Researcher: The target is an HI1506-related protein from Escherichia coli: MEKVIEITARREGFRRCGVAHSATTKGWPADAFTPEQLAVLKADPMLIMVERDKASGQNDAARGDELAAQLNAERQKDSELTAQLEEER

The starting design is a 66-residue minibinder: NNLKLSKRERKTIEVMKAILVAAYLLLEAMAEEAKKNGDKKKQRMVERTASRVVDAHNALDEMLAQ

Structure prediction before any mutation:
């Protein structure tokens, strides 16, 4: 079973681990990064990294929409927290 | 353009990169709020500033790669 690492950046071109990442979800072979680099990518607040089986994800466009929606949900949550802080000042 | 950076200088650059990430996240939240409120002028100005913050972050990252 082949594994794929999917990475989506909050901002087009954000650099991490020697790569300028895309705001559009990009798939990588599982061995594209060292285990140390994977830990860095997984922990970065500017990135969403998901590991999945290649065979289970035939619709890359639908998958990209799902990750983009996850990023938008994070942005909305941040915006709501900022608005709440301003109301409570 | 092969920079000689001390260990202390490399650590300082890593800290600055982290600060710029935090700044970007705050600017992104501001831009999303402006978008939600329909304030297109504020949204555009904040997004432009956020883009420049990522550019600065990336420039610092490139210094480490030299």
């Amino acid at each position: 079973m082949e594994k794929v690492i999917e990475i989506t950046a909050r901002r087009e071109g954000f650099r991490r681990c020697g790569v300028a990442h895309s705001a559009t979800t990009k798939g990588w072979p599982a061995d594209a990064f060292t285990p140390e680099q994977l830990a860095v990518l997984k922990a970065d607040p500017m990135l969403i990294m998901v590991e999945r089986d290649k065979a289970s994800g035939q619709n890359d466009a639908a998958r990209g929409d799902e990750l983009a929606a996850q990023l938008n949900a994070e942005r909305q949550k941040d915006s709501e927290l900022t608005a709440q802080l301003e109301e409570e000042r | 353009n092969n920079l000689k950076l001390s260990k202390r200088e490399r650590k300082t650059i890593e800290v600055m990169k982290a600060i710029l990430v935090a700044a970007y996240l705050l600017l992104e939240a501001m831009a999303e709020e402006a978008k939600k409120n329909g304030d297109k002028k504020k949204q555009r100005m904040v997004e432009r500033t956020a883009s420049r913050v990522v550019d600065a972050h990336n420039a610092l990252d490139e210094m480490l790669a030299q």

What does the site look like?

Modeller: The target offers a hydrophobic patch of Phe14, Pro45 and Met46, bordered by Arg10, Arg11, Arg15 and Arg16. Two binder helices cover it, and the first also reaches a target helix carrying Arg75 and Ser79. All structures and outcomes here are computed predictions, untested by experiment.

Researcher: Binder substitutions S51W+H57Q+N58Q fall in helix 2. The original residues hydrogen-bond, respectively, to target Arg11, Arg16 and the backbone of Gly13 and Arg15. Can I order this without worrying about losing binding?

Modeller: No, predicted binding drops sharply, and no reliable pose emerges. Disturbing these hydrogen bonds together may be the cause.

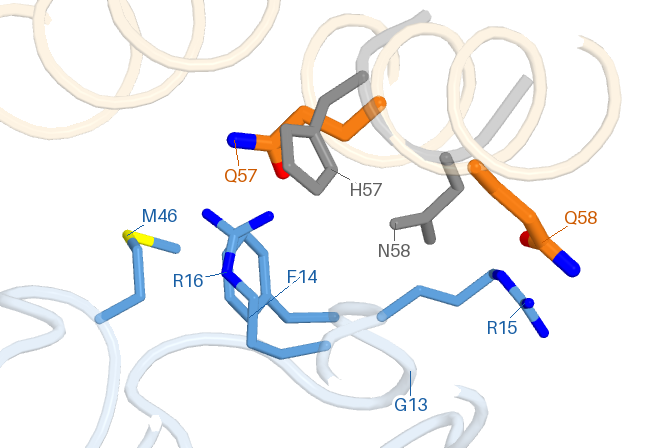
N58Q+H57Q overlaid on the incumbent's pose near target Gly13, Phe14, Arg15 and Arg16, with old side chains gray, new ones orange and target residues blue. Only one of the repeated predictions is pictured each time, with dashes for its possible hydrogen bonds; only those that persist from model to model count as bonds in the text.

Researcher: Should Y24L+L25Q+E32D+E62D be avoided? Binder Tyr24 rests against target Arg11 and Met46, the leucine against Arg10 and Pro45, and the glutamates against Arg75 and Arg15.

Modeller: Yes, modelled binding falls steeply. The placement is uncertain, but losing the ring and making the leucine polar probably weakens hydrophobic packing.

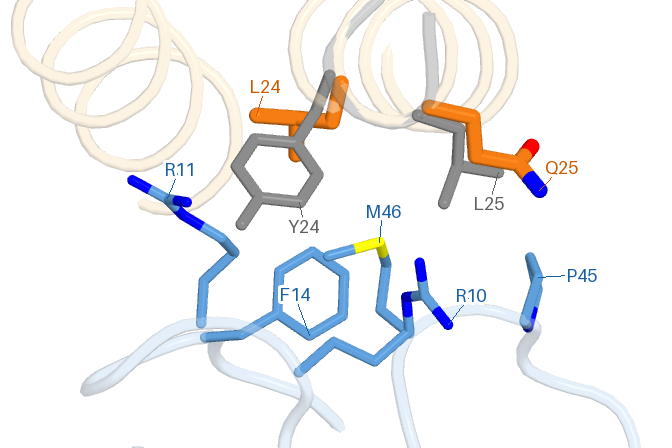
Y24L+L25Q near target Arg10, Arg11, Pro45 and Met46.

Researcher: V21K+K36L+E62K: good idea or bad? The valine touches target Phe14 and Met46, the lysine grazes Glu80, and the glutamate meets Arg15.

Modeller: Bad idea; predicted binding is far weaker, with no dependable pose. The new lysines would plausibly put positive charge on a hydrophobic patch and beside an arginine.

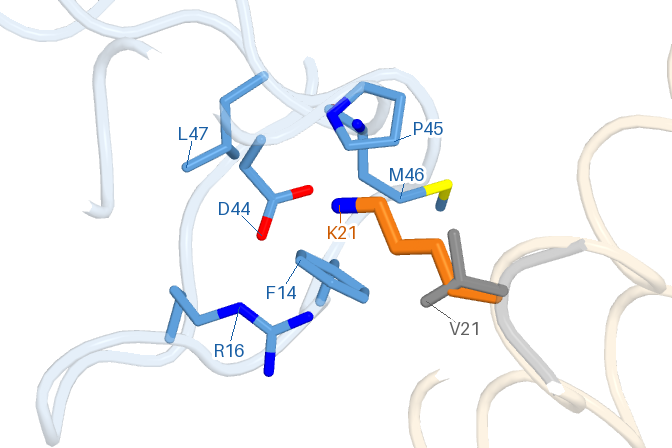
V21K overlaid near target Phe14, Pro45 and Met46.

Researcher: What is the impact of A29N+N58Q+E62W? Binder Ala29 skims the target helix, Asn58 bonds to the target backbone, and Glu62 lies against target Arg15.

Modeller: Computed binding strength decreases greatly. The geometry is unresolved, though glutamine may be too long to keep asparagine's hydrogen bonds.

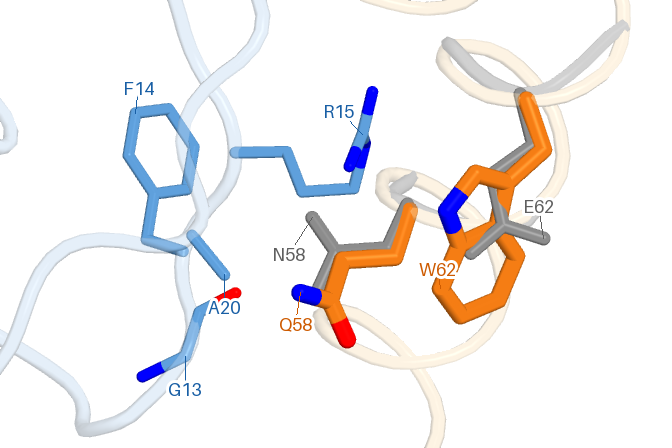
N58Q+E62W overlaid near target Gly13, Phe14 and Arg15.

Researcher: Does A22I+L25K+E32K+H57Y reduce affinity? The alanine has no stable contact; the leucine meets target Arg10 and Pro45, the glutamate Arg75, and the histidine Phe14 and Arg16.

Modeller: Yes, predicted affinity is much lower, with no convincing pose. Lysines facing the target's arginines are a plausible cause.

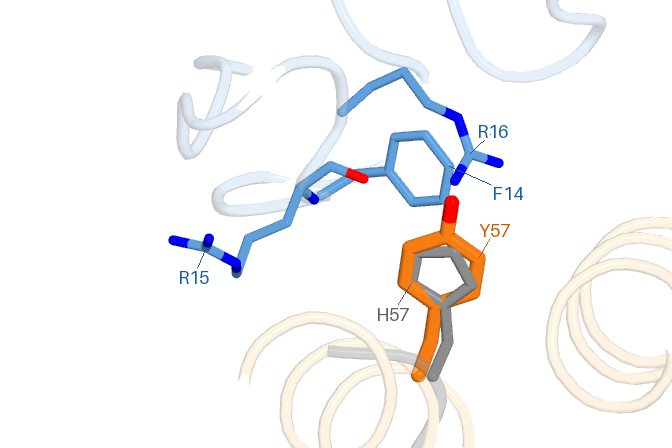
H57Y overlaid near target Phe14, Arg15 and Arg16.

Researcher: Is Y24F+E47V+N58V deleterious? The tyrosine contacts target Arg11 and Met46, the glutamate brushes Arg11, and the asparagine holds the target backbone.

Modeller: Yes, strongly so in the prediction, which leaves the placement unsettled. Valine cannot make asparagine's side-chain hydrogen bonds, though the tyrosine's lost hydroxyl could also matter.

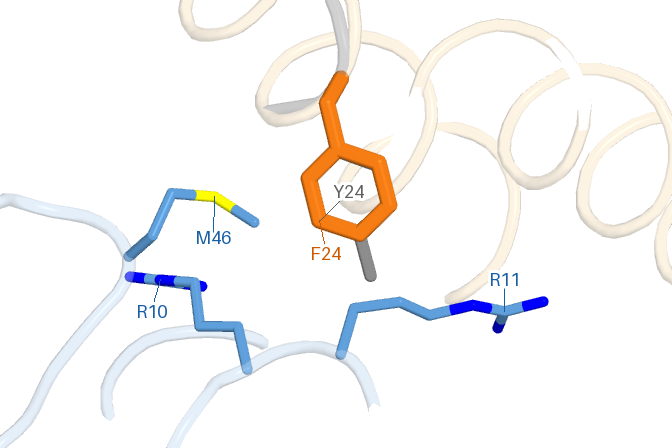
Y24F overlaid near target Arg10, Arg11 and Met46.

Researcher: Can I safely order A18E+E28Q+N58V? Binder Ala18 has no steady partner, Glu28 forms salt bridges with target Arg10 and Arg75, and binder Asn58 makes those backbone bonds.

Modeller: No, binding is expected to drop heavily. No pose is trustworthy, perhaps because salt bridges and hydrogen bonds disappear together.

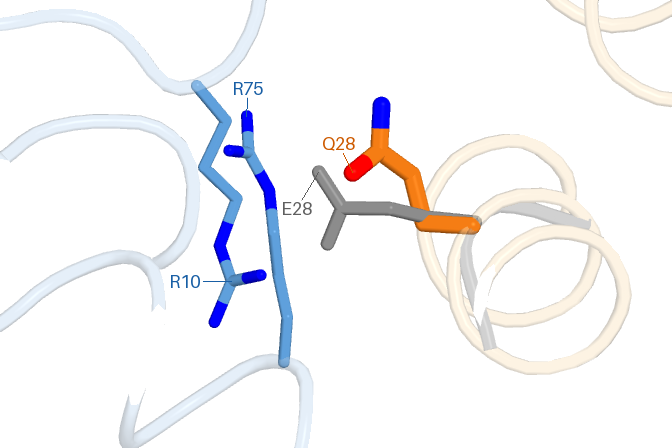
E28Q overlaid near target Arg10 and Arg75.

Researcher: Should K17E+L25V+A29Y+S51M be avoided? The lysine sits near target Arg16, the leucine covers Arg10 and Pro45, the alanine skims the target helix, and the serine bonds to Arg11.

Modeller: Yes, predicted binding drops, without a clear pose. Any relief of charge repulsion may be outweighed by disturbed packing and the loss of serine's hydroxyl.

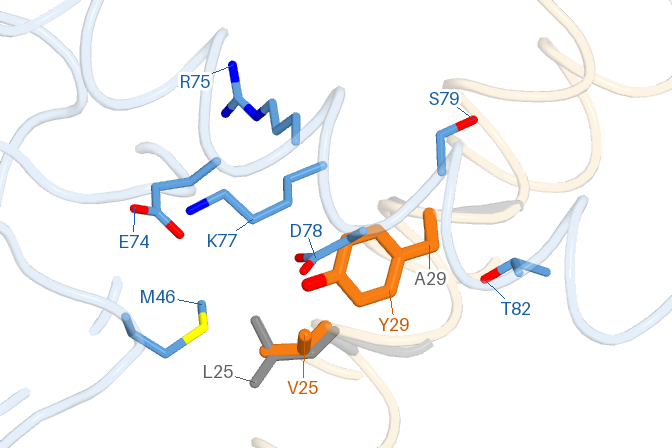
A29Y+L25V near target Met46, Arg75, Asp78 and Ser79.

Researcher: Y24V+D61W+E62Y: good idea or bad? The tyrosine lies on target Arg11 and Met46. Both acids touch target Arg15, the aspartate through a salt bridge.

Modeller: Bad idea; modelled binding plunges, and the arrangement is uncertain. Target Arg15 probably favors acidic neighbours, and valine lacks tyrosine's reach.

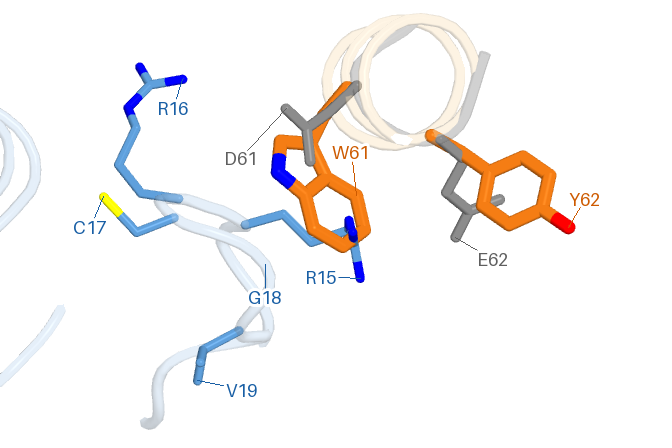
D61W+E62Y overlaid near target Arg15, Arg16 and Gly18.

Researcher: What does V21K+Y24S+E28Q do? The valine and tyrosine share target Met46, while the glutamate pairs with target Arg10 and Arg75.

Modeller: Predicted binding strength decreases sharply. With no credible pose, I can only infer that helix 1 loses both hydrophobic packing and charge pairing.

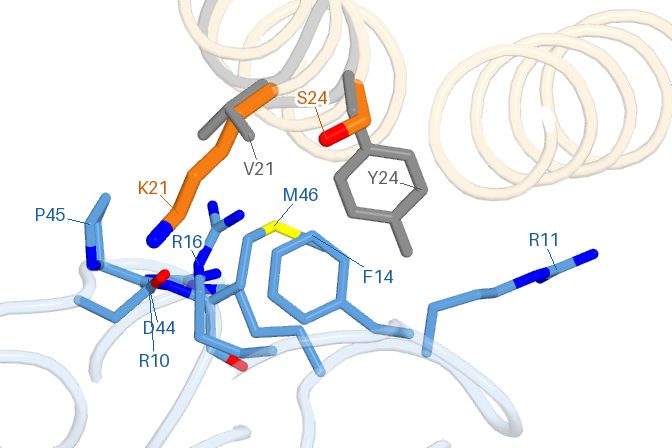
V21K+Y24S overlaid near target Arg11, Phe14 and Met46.

Researcher: Does A29E+E33D+S51N+H57N reduce affinity? The alanine grazes target Asp78, and the others hydrogen-bond to target Ser79, Arg11 and Arg16, respectively.

Modeller: Yes, computed affinity falls, with no settled pose. The replacements are polar, but their different lengths may misalign those bonds.

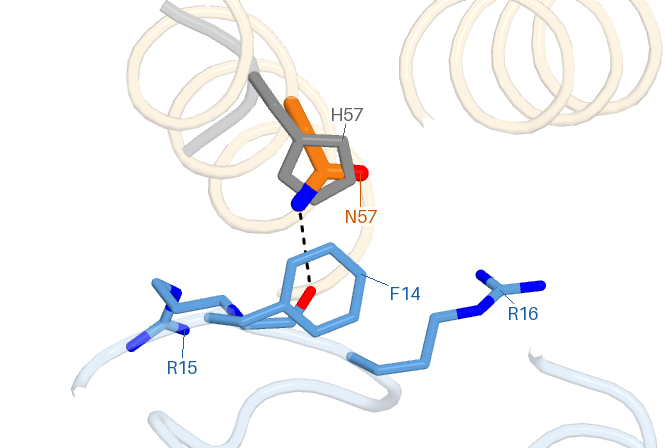
H57N near target Phe14, Arg15 and Arg16.

Researcher: Is A29V+E33D+E62K deleterious? The alanine skims the target helix, while the glutamates bond to target Ser79 and lean on Arg15.

Modeller: Yes, the predicted loss is large, so the starting design remains the incumbent. The pose is unreliable, but lysine might repel target Arg15.

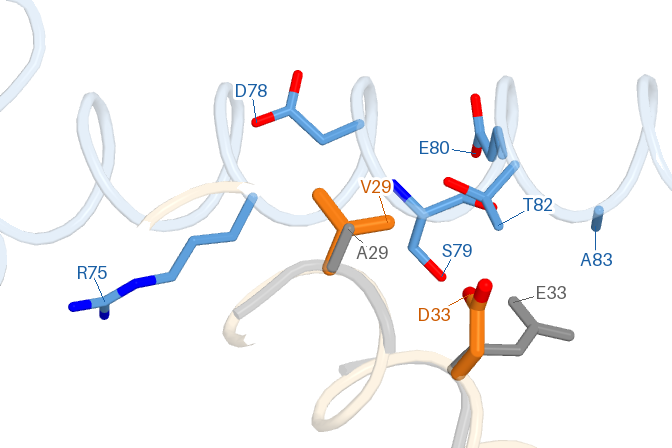
A29V+E33D overlaid near target Asp78, Ser79 and Thr82.

Researcher: Can I order K17M+K41R+V54F without losing binding? Binder Lys17 is near the like-charged target Arg16. In helix 2, binder Lys41 has no stable contact and Val54 touches target Arg11.

Modeller: Yes, predicted binding improves greatly, making this the incumbent. Binder Phe54 spreads across target Arg11, Gly13, Phe14 and Met46, and binder Met17 packs against target Arg16; the new arginine finds no steady partner. The ring probably fills space valine leaves open while methionine removes repulsion, although this trial cannot separate their effects.

Elsewhere, binder Tyr24 gains a hydrogen bond to target Arg11 and binder Val21 reaches target Pro45, while binder His57 loses its bond to target Arg16.

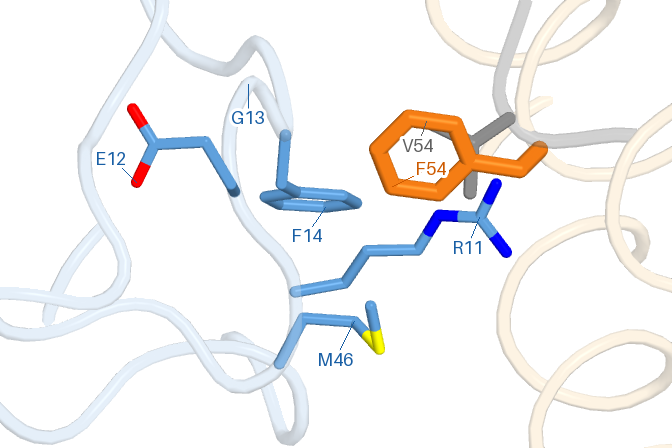
V54F near target Arg11, Gly13, Phe14 and Met46.

Researcher: Should L26Q+R41K+F54L+E62D be avoided? The leucine grazes target Thr82, the arginine is unengaged, the phenylalanine makes that broad contact, and the glutamate meets target Arg15.

Modeller: Yes, modelled binding drops below the incumbent's. Binder Leu54 keeps target Arg11 and Phe14 but misses Gly13 and Met46, and binder Ser51 loses its hydrogen bond. These losses apparently outweigh a new salt bridge from binder Asp62 to target Arg15.

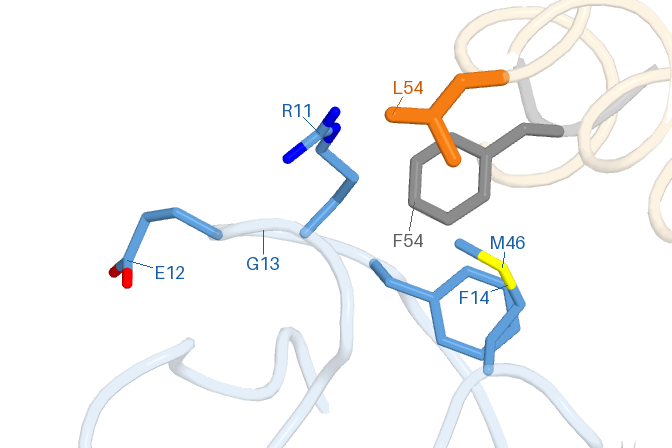
F54L near target Arg11, Gly13, Phe14 and Met46.

Researcher: N1S+K4G+K36R+S51D: good idea or bad? The first two are loop positions without steady contacts. Binder Lys36 brushes target Gln76 and Ser79, and the serine hydrogen-bonds to target Arg11.

Modeller: Good idea; predicted affinity rises, and all four substitutions enter the incumbent. Binder Asp51 forms a salt bridge with target Arg11. That is the likeliest contributor, since the loop residues stay unengaged and binder Arg36 only grazes target Ser79, but it is not tried alone.

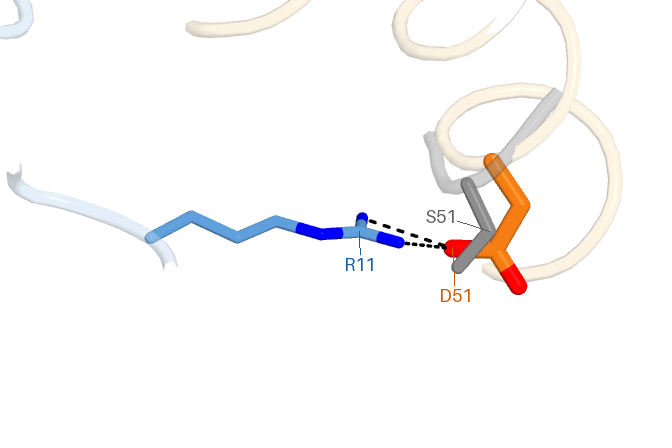
S51D beside target Arg11.

Researcher: What is the impact of E28Q+H57K+N58V+E62K? In order, the old residues pair with target Arg10, touch Phe14, bond to the Gly13 and Arg15 backbone, and rest on Arg15.

Modeller: Computed binding strength decreases greatly, leaving no reliable pose. Removing acids and adding lysines probably suits this arginine-rich surface poorly, and valine cannot replace the backbone bonds.

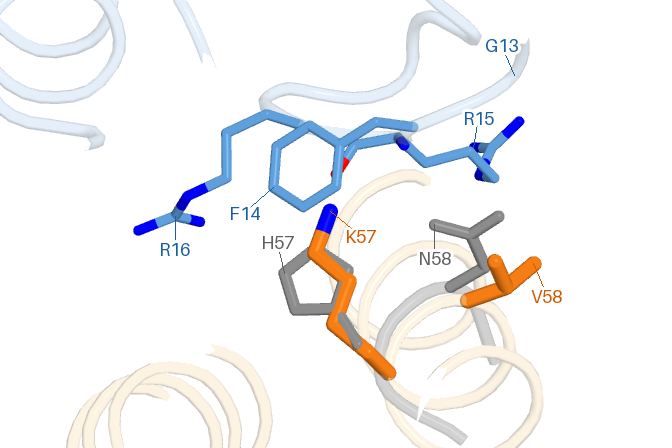
N58V+H57K overlaid near target Gly13, Phe14, Arg15 and Arg16.

Researcher: Does M17L+R36K+D51K+A65T reduce affinity? The methionine contacts target Arg16 and the aspartate pairs with Arg11. The arginine skims target Ser79, and the alanine Arg15 and Gly18.

Modeller: Yes, predicted affinity falls. Binder Lys51 has no steady partner, and the leucine only brushes target Arg16. Those losses seem to outweigh binder Thr65 packing against target Gly18 and new salt bridges from binder Glu28 and Asp61.

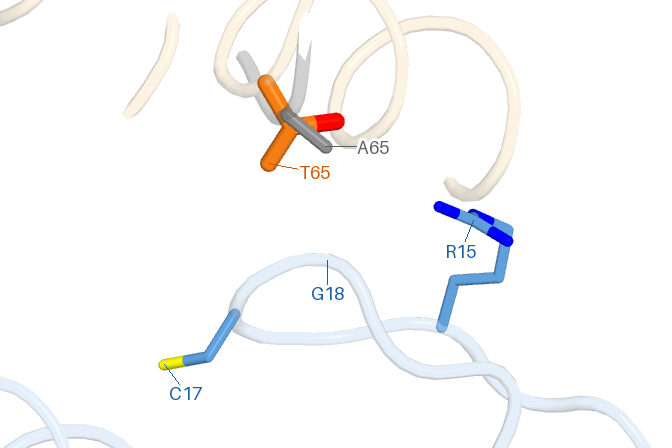
A65T near target Arg15, Cys17 and Gly18.

Researcher: Is M17I+E32K+D61E deleterious? The methionine lies on target Arg16 and the glutamate grazes Ser79. The aspartate forms a salt bridge with target Arg15 and bonds to the backbone of Cys17 and Gly18.

Modeller: Yes, it is predicted to be deleterious. Binder Glu61 shifts the salt bridge to target Arg16 and loses the backbone bonds, suggesting it is too long. The isoleucine scarcely reaches target Arg16, and the lysine sits near the positive target Arg10, so each could contribute.

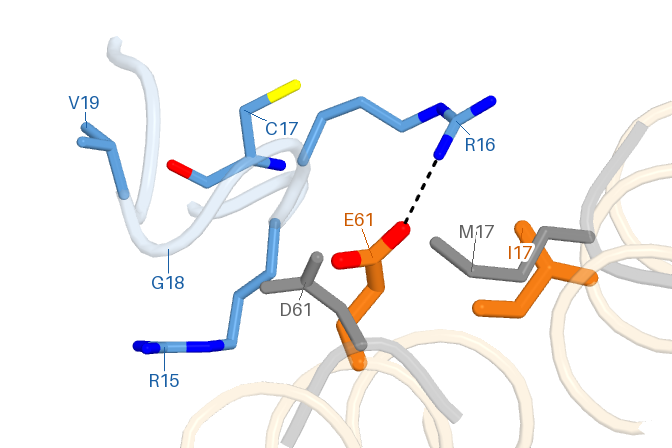
D61E+M17I near target Arg15, Arg16, Cys17 and Gly18.

Researcher: Which design is best overall?

Modeller: The incumbent carrying N1S+K4G+K17M+K36R+K41R+S51D+V54F has a confidently modelled interface and is predicted to bind far better than the start: SNLGLSKRERKTIEVMMAILVAAYLLLEAMAEEAKRNGDKRKQRMVERTADRVFDAHNALDEMLAQ

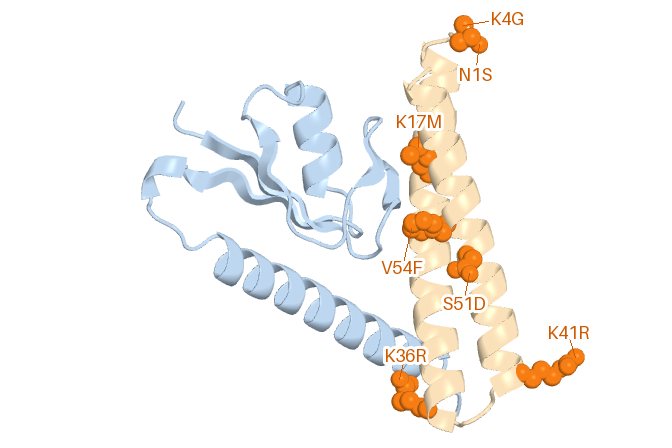
The final complex, with the target pale blue, the binder pale orange and side chains that differ from the start as orange spheres.

Researcher: What does this target want from a binder?

Modeller: The predictions favor a hydrophobic centre edged with acids, though grouped substitutions make each preference an inference. Binder Val21, Tyr24, Leu25 and Phe54 cover the target's Phe14, Pro45 and Met46 patch, helped by binder His57. At binder position 54 an aromatic ring appears better than valine or leucine, and at 17 unbranched methionine packs against target Arg16 better than leucine or isoleucine.

Around that centre, they favor binder Glu28, Asp51 and Asp61 pairing with target Arg10, Arg11 and Arg15, respectively, with binder Glu62 alongside. The short polar side chains of binder Asn58 and Asp61 suit the target's exposed backbone. The predictions argue against lengthening those two, shrinking the aromatic residues, putting charge on the hydrophobic patch, or placing lysines opposite the target's arginines.